# Nanobody design against the YutG/PgpA domain-containing protein (candidate division MSBL1)

Target, YutG/PgpA domain-containing protein: MGKCVRKACKESLKSCGFNPGRSLAKRLEEREISYDEILDTAEEAFVKNPSFEEGDVRKKLEEELEDAFKDANLASLILSGLRLEEDGKYGLIPNLPNEVFKSDPVHLLADEIIGMRIANYINGSKGIFEFERIDRNKPGILGKLGPFLDDVIGGLIGGICSRAYERRNQNENS

Starting binder, a nanobody: QVQLQESGGGLVQPGGSLRLSCAASGTTYIPILMGWYRQAPGKERELVASIFDEDLIAYAESVEGRFTISRDNVKNTLYLQMNSLKPEDTAMYYCRDRPTDSWGQGTQVTVSS

Modelled complex:
Amino acid sequence: MGKCVRKACKESLKSCGFNPGRSLAKRLEEREISYDEILDTAEEAFVKNPSFEEGDVRKKLEEELEDAFKDANLASLILSGLRLEEDGKYGLIPNLPNEVFKSDPVHLLADEIIGMRIANYINGSKGIFEFERIDRNKPGILGKLGPFLDDVIGGLIGGICSRAYERRNQNENS
Amino acid sequence: QVQLQESGGGLVQPGGSLRLSCAASGTTYIPILMGWYRQAPGKERELVASIFDEDLIAYAESVEGRFTISRDNVKNTLYLQMNSLKPEDTAMYYCRDRPTDSWGQGTQVTVSS
Repeated sequence: MGKCVRKACKESLKSCGFNPGRSLAKRLEEREISYDEILDTAEEAFVKNPSFEEGDVRKKLEEELEDAFKDANLASLILSGLRLEEDGKYGLIPNLPNEVFKSDPVHLLADEIIGMRIANYINGSKGIFEFERIDRNKPGILGKLGPFLDDVIGGLIGGICSRAYERRNQNENS
Repeated sequence: QVQLQESGGGLVQPGGSLRLSCAASGTTYIPILMGWYRQAPGKERELVASIFDEDLIAYAESVEGRFTISRDNVKNTLYLQMNSLKPEDTAMYYCRDRPTDSWGQGTQVTVSS
């Protein structure tokens, strides 16, 4: 058990009897947040740019989302929001009764902090900028999510949109 | 019920500078998640700069390097220092408290020769 949980032991986790097989995409899908809904929302939120040809936007966003989903740090941040959303609904967050949580309280800033840090982790200040822009209108699935989930998914979308935008002229084989 | 009041706009020549202020009052919390927006005639209101707790700052690409957002937590005042102003910066400028989605009435910035 000790060696299997050490940082250097992650490739041997299956040999220790752990099964890390559930992807971030699967974890989100179990909460009714599908991979395609994230892409649909990201495409809706994406800033129109004449340098993108029709169809290229979704392809670039899919590439960025796929890369983001391979990152354990990002998975940890998103799952923290998922857990907090569930705990908030049941009044399990200390000093935050569930009826207050359901009212989307203006003094709860933890959701914004997590979402902004996700966006910043993915693409720095440009990720934060896109997250802030998207948060105002809450396109697609973001309008259907609770306080923590709309921010962690919004931060993810802001991050990948900004990264796709920055890479709009890059040759992937150069 | 946060109340926001912008000031500092005016007429300025290209290349000039202005400093906008947004005073926040009527709140039981410190409004640390704020931003500046602008709306030119015939256009939609757009984000210019945002700040959270002074370490997470973002700018629109068109103003990066020329504008600086900052705030004074003691005075509950948000600032936008605008340097190297261009005619394209002409707009009504609004501050916003994001958690309450509250807006000020705006201050006009006009950049013309």

Numbering is sequential along each chain, not an antibody scheme. The structures and the direction of every binding change here are computed predictions; no measurement has confirmed them.

## The site

The nanobody sits on a helical face of the target. A nonpolar strip (target Leu109, Ile113, Met116, Ile128, Phe129) runs between acidic residues (Asp104, Asp111, Glu112, Glu132, Asp135, Asp151) and a few basic ones (Arg117, Lys126, Arg136).

In the starting model, binder CDR2 covers the strip: Phe52 rests on Ile113 and Met116, Leu56 on Arg117, Asn120 and Ile128, and Ala58 on Ile128 and Phe129. Asp55 forms a salt bridge with Arg117. In CDR3, Arg98 pairs with Glu112, Glu132 and Asp135. CDR1 adds Ile32 against Leu109 and Leu33 against Glu112.

Each mutant below is compared with the working design, the best one so far.

## Phe52→Tyr with Tyr59→Trp

Both replacements are in CDR2. Phe52 lies on target Ile113 and Met116; Tyr59 only grazes Phe129.

Predicted binding verdict, Phe52→Tyr and Tyr59→Trp in the binder: steady. The working design stays. The new side chains are not placed reliably, but both replacements keep an aromatic ring, which may be why little changes.

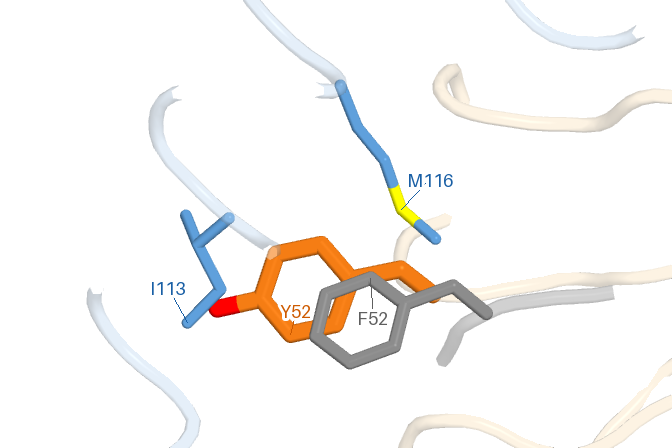
Phe52→Tyr beside target Ile113 and Met116, with the old side chain in gray, the new one in orange and the target's residues in blue. Each close-up shows one of several predicted models, with close polar atoms joined by dashes; the description keeps to bonds found in a majority of the models.

## Tyr29→Leu with Ala58→Phe

Tyr29, in CDR1, contacts target His107. Ala58, in CDR2, is a small residue against Ile128 and Phe129.

If the binder is edited by Tyr29→Leu and Ala58→Phe, it is predicted to bind the target less strongly. The working design stays. Neither new side chain has a trustworthy position. Phe58 is far bulkier than alanine and may crowd the site, but the pair is not separated.

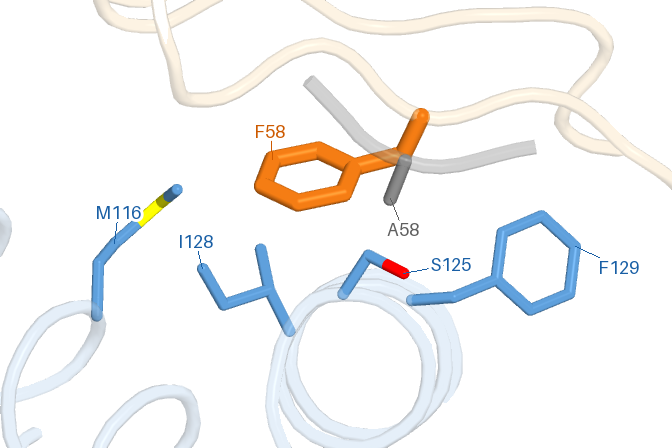
Ala58→Phe near target Met116, Ser125, Ile128 and Phe129.

## Pro99→Glu

Pro99, in CDR3, touches target Leu109, with Asp104, Asp111 and Glu112 nearby.

The Pro99→Glu mutant, modelled in complex with the target, is seemingly a weaker binder. The working design stays. The model does not settle where Glu99 goes; a negative charge next to an acidic patch is a likely source of repulsion.

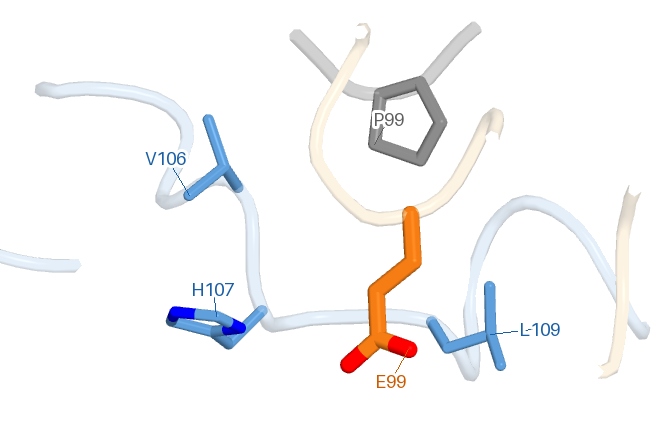
Pro99→Glu near target Val106, His107 and Leu109.

## Pro99→Lys

The same proline, with the same contact to target Leu109, now gives way to a positive charge.

Seemingly, the Pro99→Lys mutant's predicted affinity for the target, compared with that of the working design, is higher. It becomes the working design. Lys99 forms salt bridges with Asp104, Asp111 and Glu112, hydrogen-bonds through its side chain to the backbone of Pro105 and Leu108, and lies along Val106. Tyr29 loses its contact with His107. Opposite charges probably account for the gain.

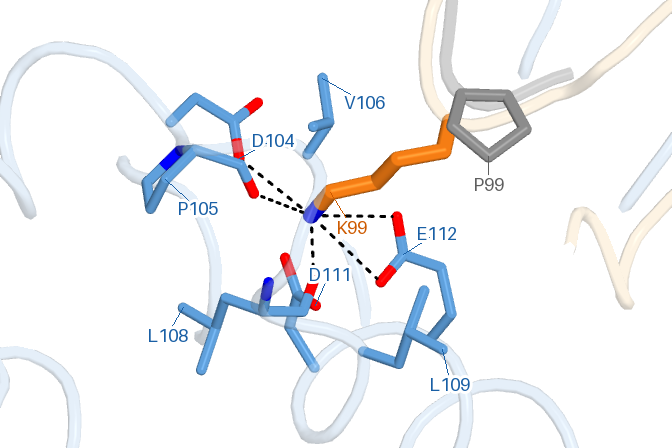
Pro99→Lys among target Asp104, Pro105, Val106, Leu108, Leu109, Asp111 and Glu112.

## Arg98→Lys with Lys99→Ala

Arg98 now pairs with target Glu132, Asp135 and Asp151 and lies against Phe131. Lys99 holds the acidic contacts just described.

Predicted binding verdict, Arg98→Lys and Lys99→Ala in the binder: worsened. The working design stays. The new contacts cannot be read with confidence. Alanine cannot form the salt bridges of Lys99, a probable cost, though the effect of Lys98 is not isolated.

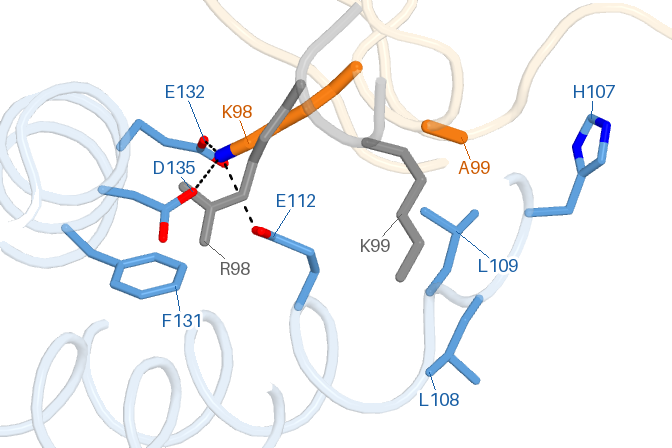
Arg98→Lys and Lys99→Ala near target His107, Leu108, Leu109, Glu112, Phe131, Glu132 and Asp135.

## Tyr29→Val with Tyr59→Val

Tyr29 now touches target Val106, and Tyr59 still only grazes Phe129.

If the binder is edited by Tyr29→Val and Tyr59→Val, it is predicted to bind the target just as strongly. The working design stays. Val29 makes slight contact with Val106 and His107, and Val59 with Phe129. Both tyrosines contributed little contact, so there was probably little to lose.

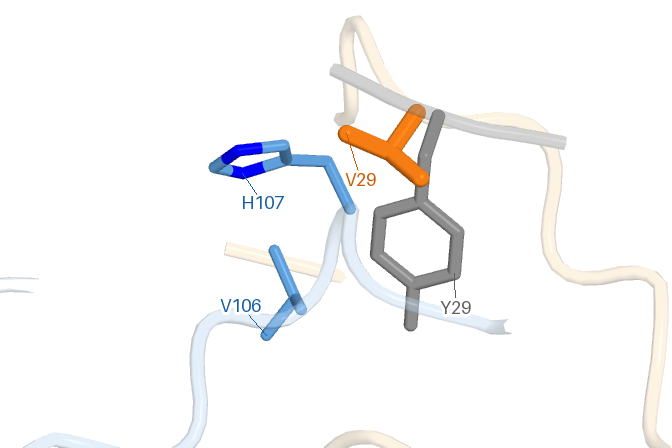
Tyr29→Val near target Val106 and His107.

## Ser50→Asn with Leu56→Trp

Both positions are in CDR2. Ser50 sits on target Glu132; Leu56 covers Arg117, Asn120 and Ile128.

The Ser50→Asn, Leu56→Trp mutant, modelled in complex with the target, is seemingly a much weaker binder. The working design stays. Neither replacement is placed with certainty. Tryptophan may be too large for the space leucine fills, but Asn50 could share the blame.

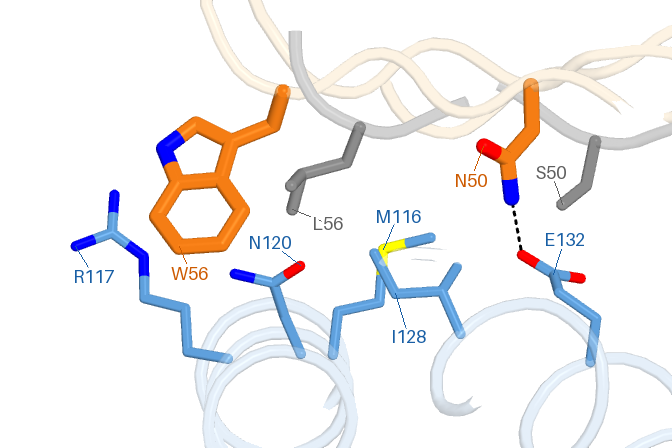
Ser50→Asn and Leu56→Trp near target Met116, Arg117, Asn120, Ile128 and Glu132.

## Phe52→Tyr with Arg98→Glu

Phe52 contacts target Ile113, and Arg98 pairs with Glu132, Asp135 and Asp151.

Seemingly, the Phe52→Tyr, Arg98→Glu mutant's predicted affinity for the target, compared with that of the working design, is far lower. The working design stays. The model gives no dependable new contacts. Phe52→Tyr was neutral in its earlier pairing, so the likelier culprit is the reversed charge, which sets Glu98 against acidic residues.

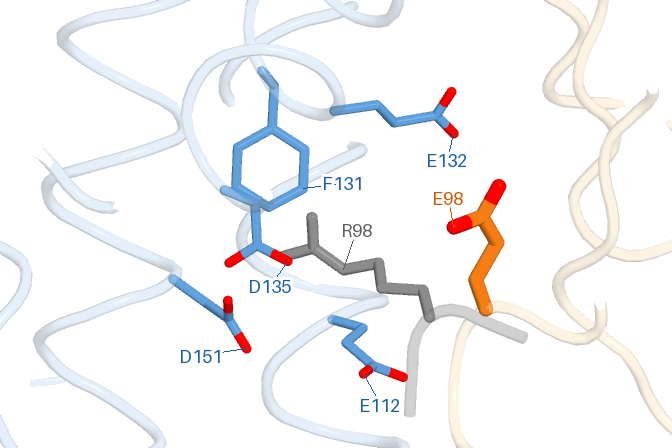
Arg98→Glu near target Glu112, Phe131, Glu132, Asp135 and Asp151.

## Leu33→Thr with Arg98→Lys

Leu33, in CDR1, lies on target Glu112 and Met116. Arg98 keeps its three acidic partners.

Predicted binding verdict, Leu33→Thr and Arg98→Lys in the binder: improved. This mutant becomes the working design. Thr33 hydrogen-bonds to Glu112, while Lys98 keeps a salt bridge with Glu132 and touches Glu112 and Asp135. The Asp55 salt bridge with Arg117 is lost. A polar residue may suit Glu112 better than leucine does, but the two replacements are not separated.

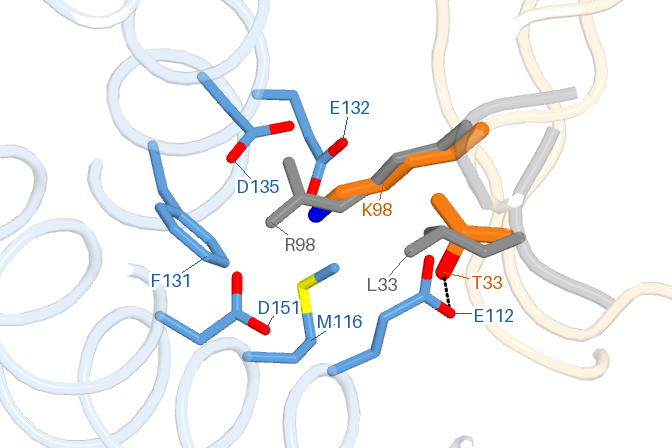
Leu33→Thr and Arg98→Lys near target Glu112, Met116, Phe131, Glu132, Asp135 and Asp151.

## Phe52→Met

Phe52 rests on target Ile113 and Met116.

If the binder is edited by Phe52→Met, it is predicted to bind the target just as strongly. The working design stays. Met52 touches the same two residues, and the Asp55 salt bridge with Arg117 returns. One nonpolar side chain stands in for another, which fits the even result.

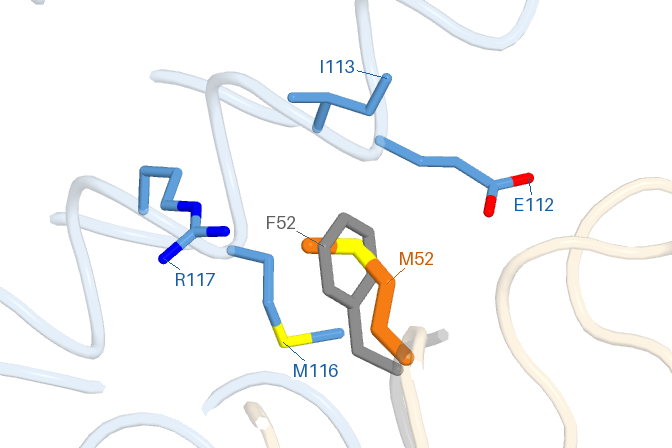
Phe52→Met near target Glu112, Ile113, Met116 and Arg117.

## Phe52→Val with Asp101→Tyr

Phe52 has the same contacts as before. Asp101, in CDR3, only brushes target Arg136.

The Phe52→Val, Asp101→Tyr mutant, modelled in complex with the target, is seemingly a far weaker binder. The working design stays. No new contact can be trusted. Valine is shorter and may reach the strip poorly, while Tyr101 gives up a negative charge near Arg136; either could matter.

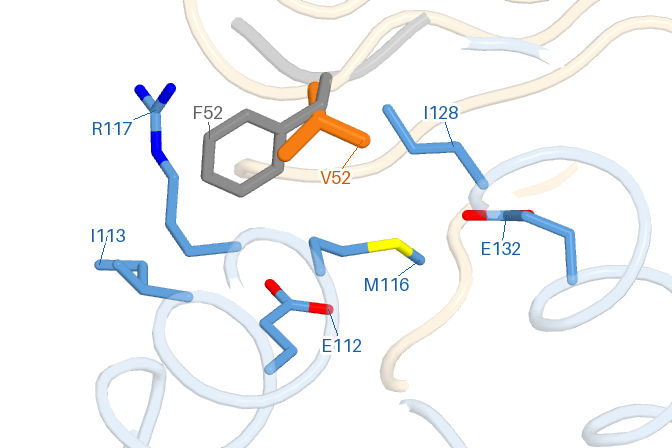
Phe52→Val near target Glu112, Ile113, Met116, Arg117, Ile128 and Glu132.

## Ala58→Gly with Tyr59→Val

Ala58 lies on target Ser125, Ile128 and Phe129; Tyr59 grazes Phe129.

Seemingly, the Ala58→Gly, Tyr59→Val mutant's predicted affinity for the target, compared with that of the working design, is higher. It becomes the working design. Gly58 and Val59 themselves touch the target only lightly, but Leu56 gains Met116 and the backbone of Ile57 hydrogen-bonds to Ser125. Thr100 loses Val106. The smaller residue at 58 may let its neighbors settle closer. Val59 was neutral in its earlier pairing, which points toward Gly58 without proving it.

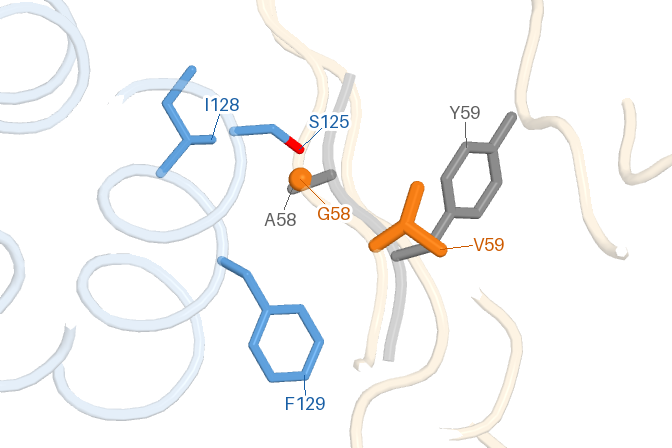
Ala58→Gly and Tyr59→Val near target Ser125, Ile128 and Phe129.

## Phe52→Met, on the current working design

Phe52 still rests on target Ile113 and Met116, now with Gly58 and Val59 in the same loop.

Predicted binding verdict, Phe52→Met in the binder: improved. This mutant becomes the working design. Met52 keeps both contacts and adds Glu112. The same replacement was neutral earlier, so the altered loop may matter; the contacts alone do not explain the difference.

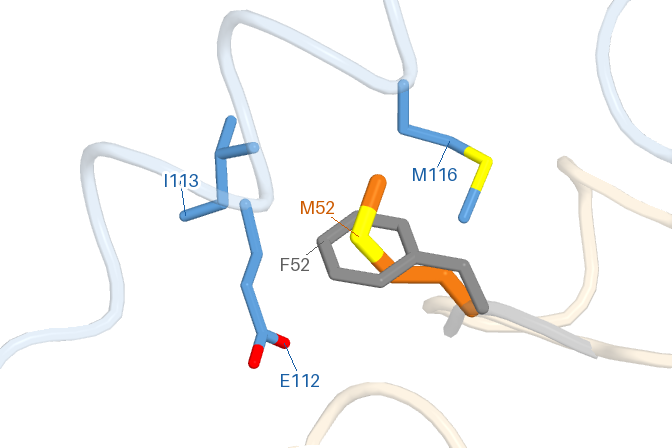
Phe52→Met near target Glu112, Ile113 and Met116.

## Leu56→Ile with Ile57→Glu

Leu56 covers target Met116, Arg117, Asn120 and Ile128. The backbone of Ile57 hydrogen-bonds to Ser125.

If the binder is edited by Leu56→Ile and Ile57→Glu, it is predicted to bind the target far less strongly. The working design stays. The new arrangement is unclear. Ile57→Glu is the more drastic change, trading a nonpolar side chain for a charged one, yet the pair leaves the cause open.

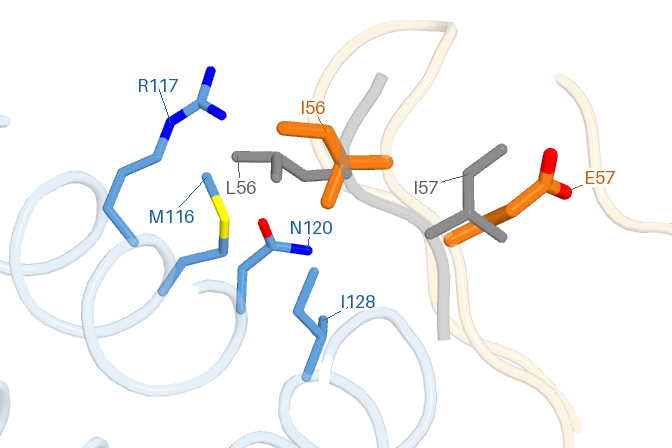
Leu56→Ile and Ile57→Glu near target Met116, Arg117, Asn120 and Ile128.

## Ile32→Arg with Ser50→Val

Ile32, in CDR1, touches target Leu109 and Ile113. Ser50 sits on Glu132.

The Ile32→Arg, Ser50→Val mutant, modelled in complex with the target, is seemingly a stronger binder. It becomes the working design. Arg32 keeps only Leu109, and Val50 stays on Glu132. These contacts do not explain the gain; Arg32 may help by bringing positive charge toward an acidic region, though no salt bridge is modelled.

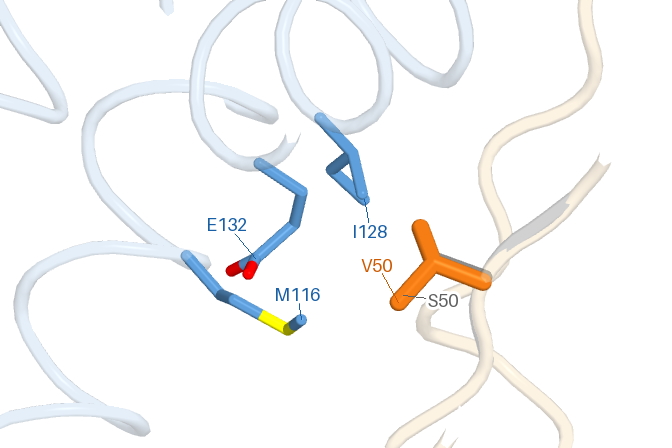
Ser50→Val near target Met116, Ile128 and Glu132.

## Gly58→Lys

Gly58 makes only slight contact with target Ser125, Ile128 and Phe129.

Seemingly, the Gly58→Lys mutant's predicted affinity for the target, compared with that of the working design, is far lower. The working design stays. Lys58 actually gains contacts: a hydrogen bond to Asn120 and closer packing on the same three residues. Elsewhere, though, Asp55 loses its salt bridge with Arg117 and Met52 loses Glu112. The long side chain probably disturbs the fit around it.

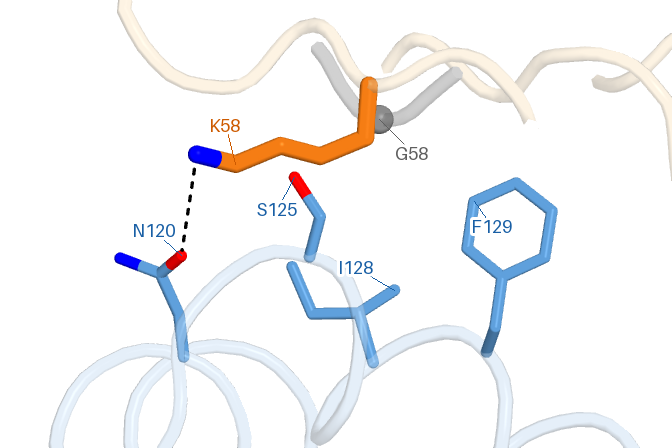
Gly58→Lys near target Asn120, Ser125, Ile128 and Phe129, with the old binder laid onto the new pose.

## The final design

The overall best is the Ile32→Arg, Ser50→Val mutant, with the replacements carried forward before it. It is predicted to bind far better than the starting design.

Final binder: QVQLQESGGGLVQPGGSLRLSCAASGTTYIPRTMGWYRQAPGKERELVAVIMDEDLIGVAESVEGRFTISRDNVKNTLYLQMNSLKPEDTAMYYCRDKKTDSWGQGTQVTVSS

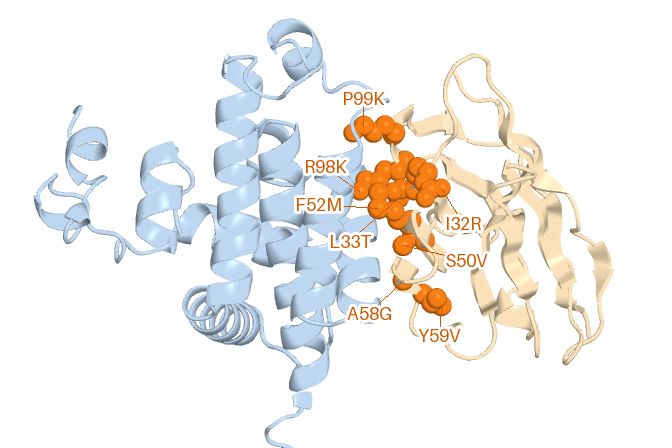
The whole final complex, with the target in pale blue, the binder in pale orange and the side chains that differ from the start as orange spheres.

## What this target wants from a binder

The predictions favor positive charge in CDR3. Position 99 is the clearest case: lysine helps on its own and glutamate hurts on its own, facing Asp104, Asp111 and Glu112. At 98, lysine is acceptable alongside Lys99, while glutamate is best avoided, though it was tried only in a pair.

CDR2 needs a close nonpolar fit. Position 52 favors methionine in the final loop. Position 58 should stay small: lysine there is harmful alone, and phenylalanine did poorly in a pair. Leu56 is best kept, since both mutants that changed it fell far behind, each with a second replacement. Asp55 is worth keeping for Arg117.

Thr33, Arg32 and Val50 belong to favorable pairs, so their separate worth is unknown. Positions 29 and 59 seem to matter less. The broader lesson is that a new contact is not a gain if it disturbs its neighbors, as Lys58 shows.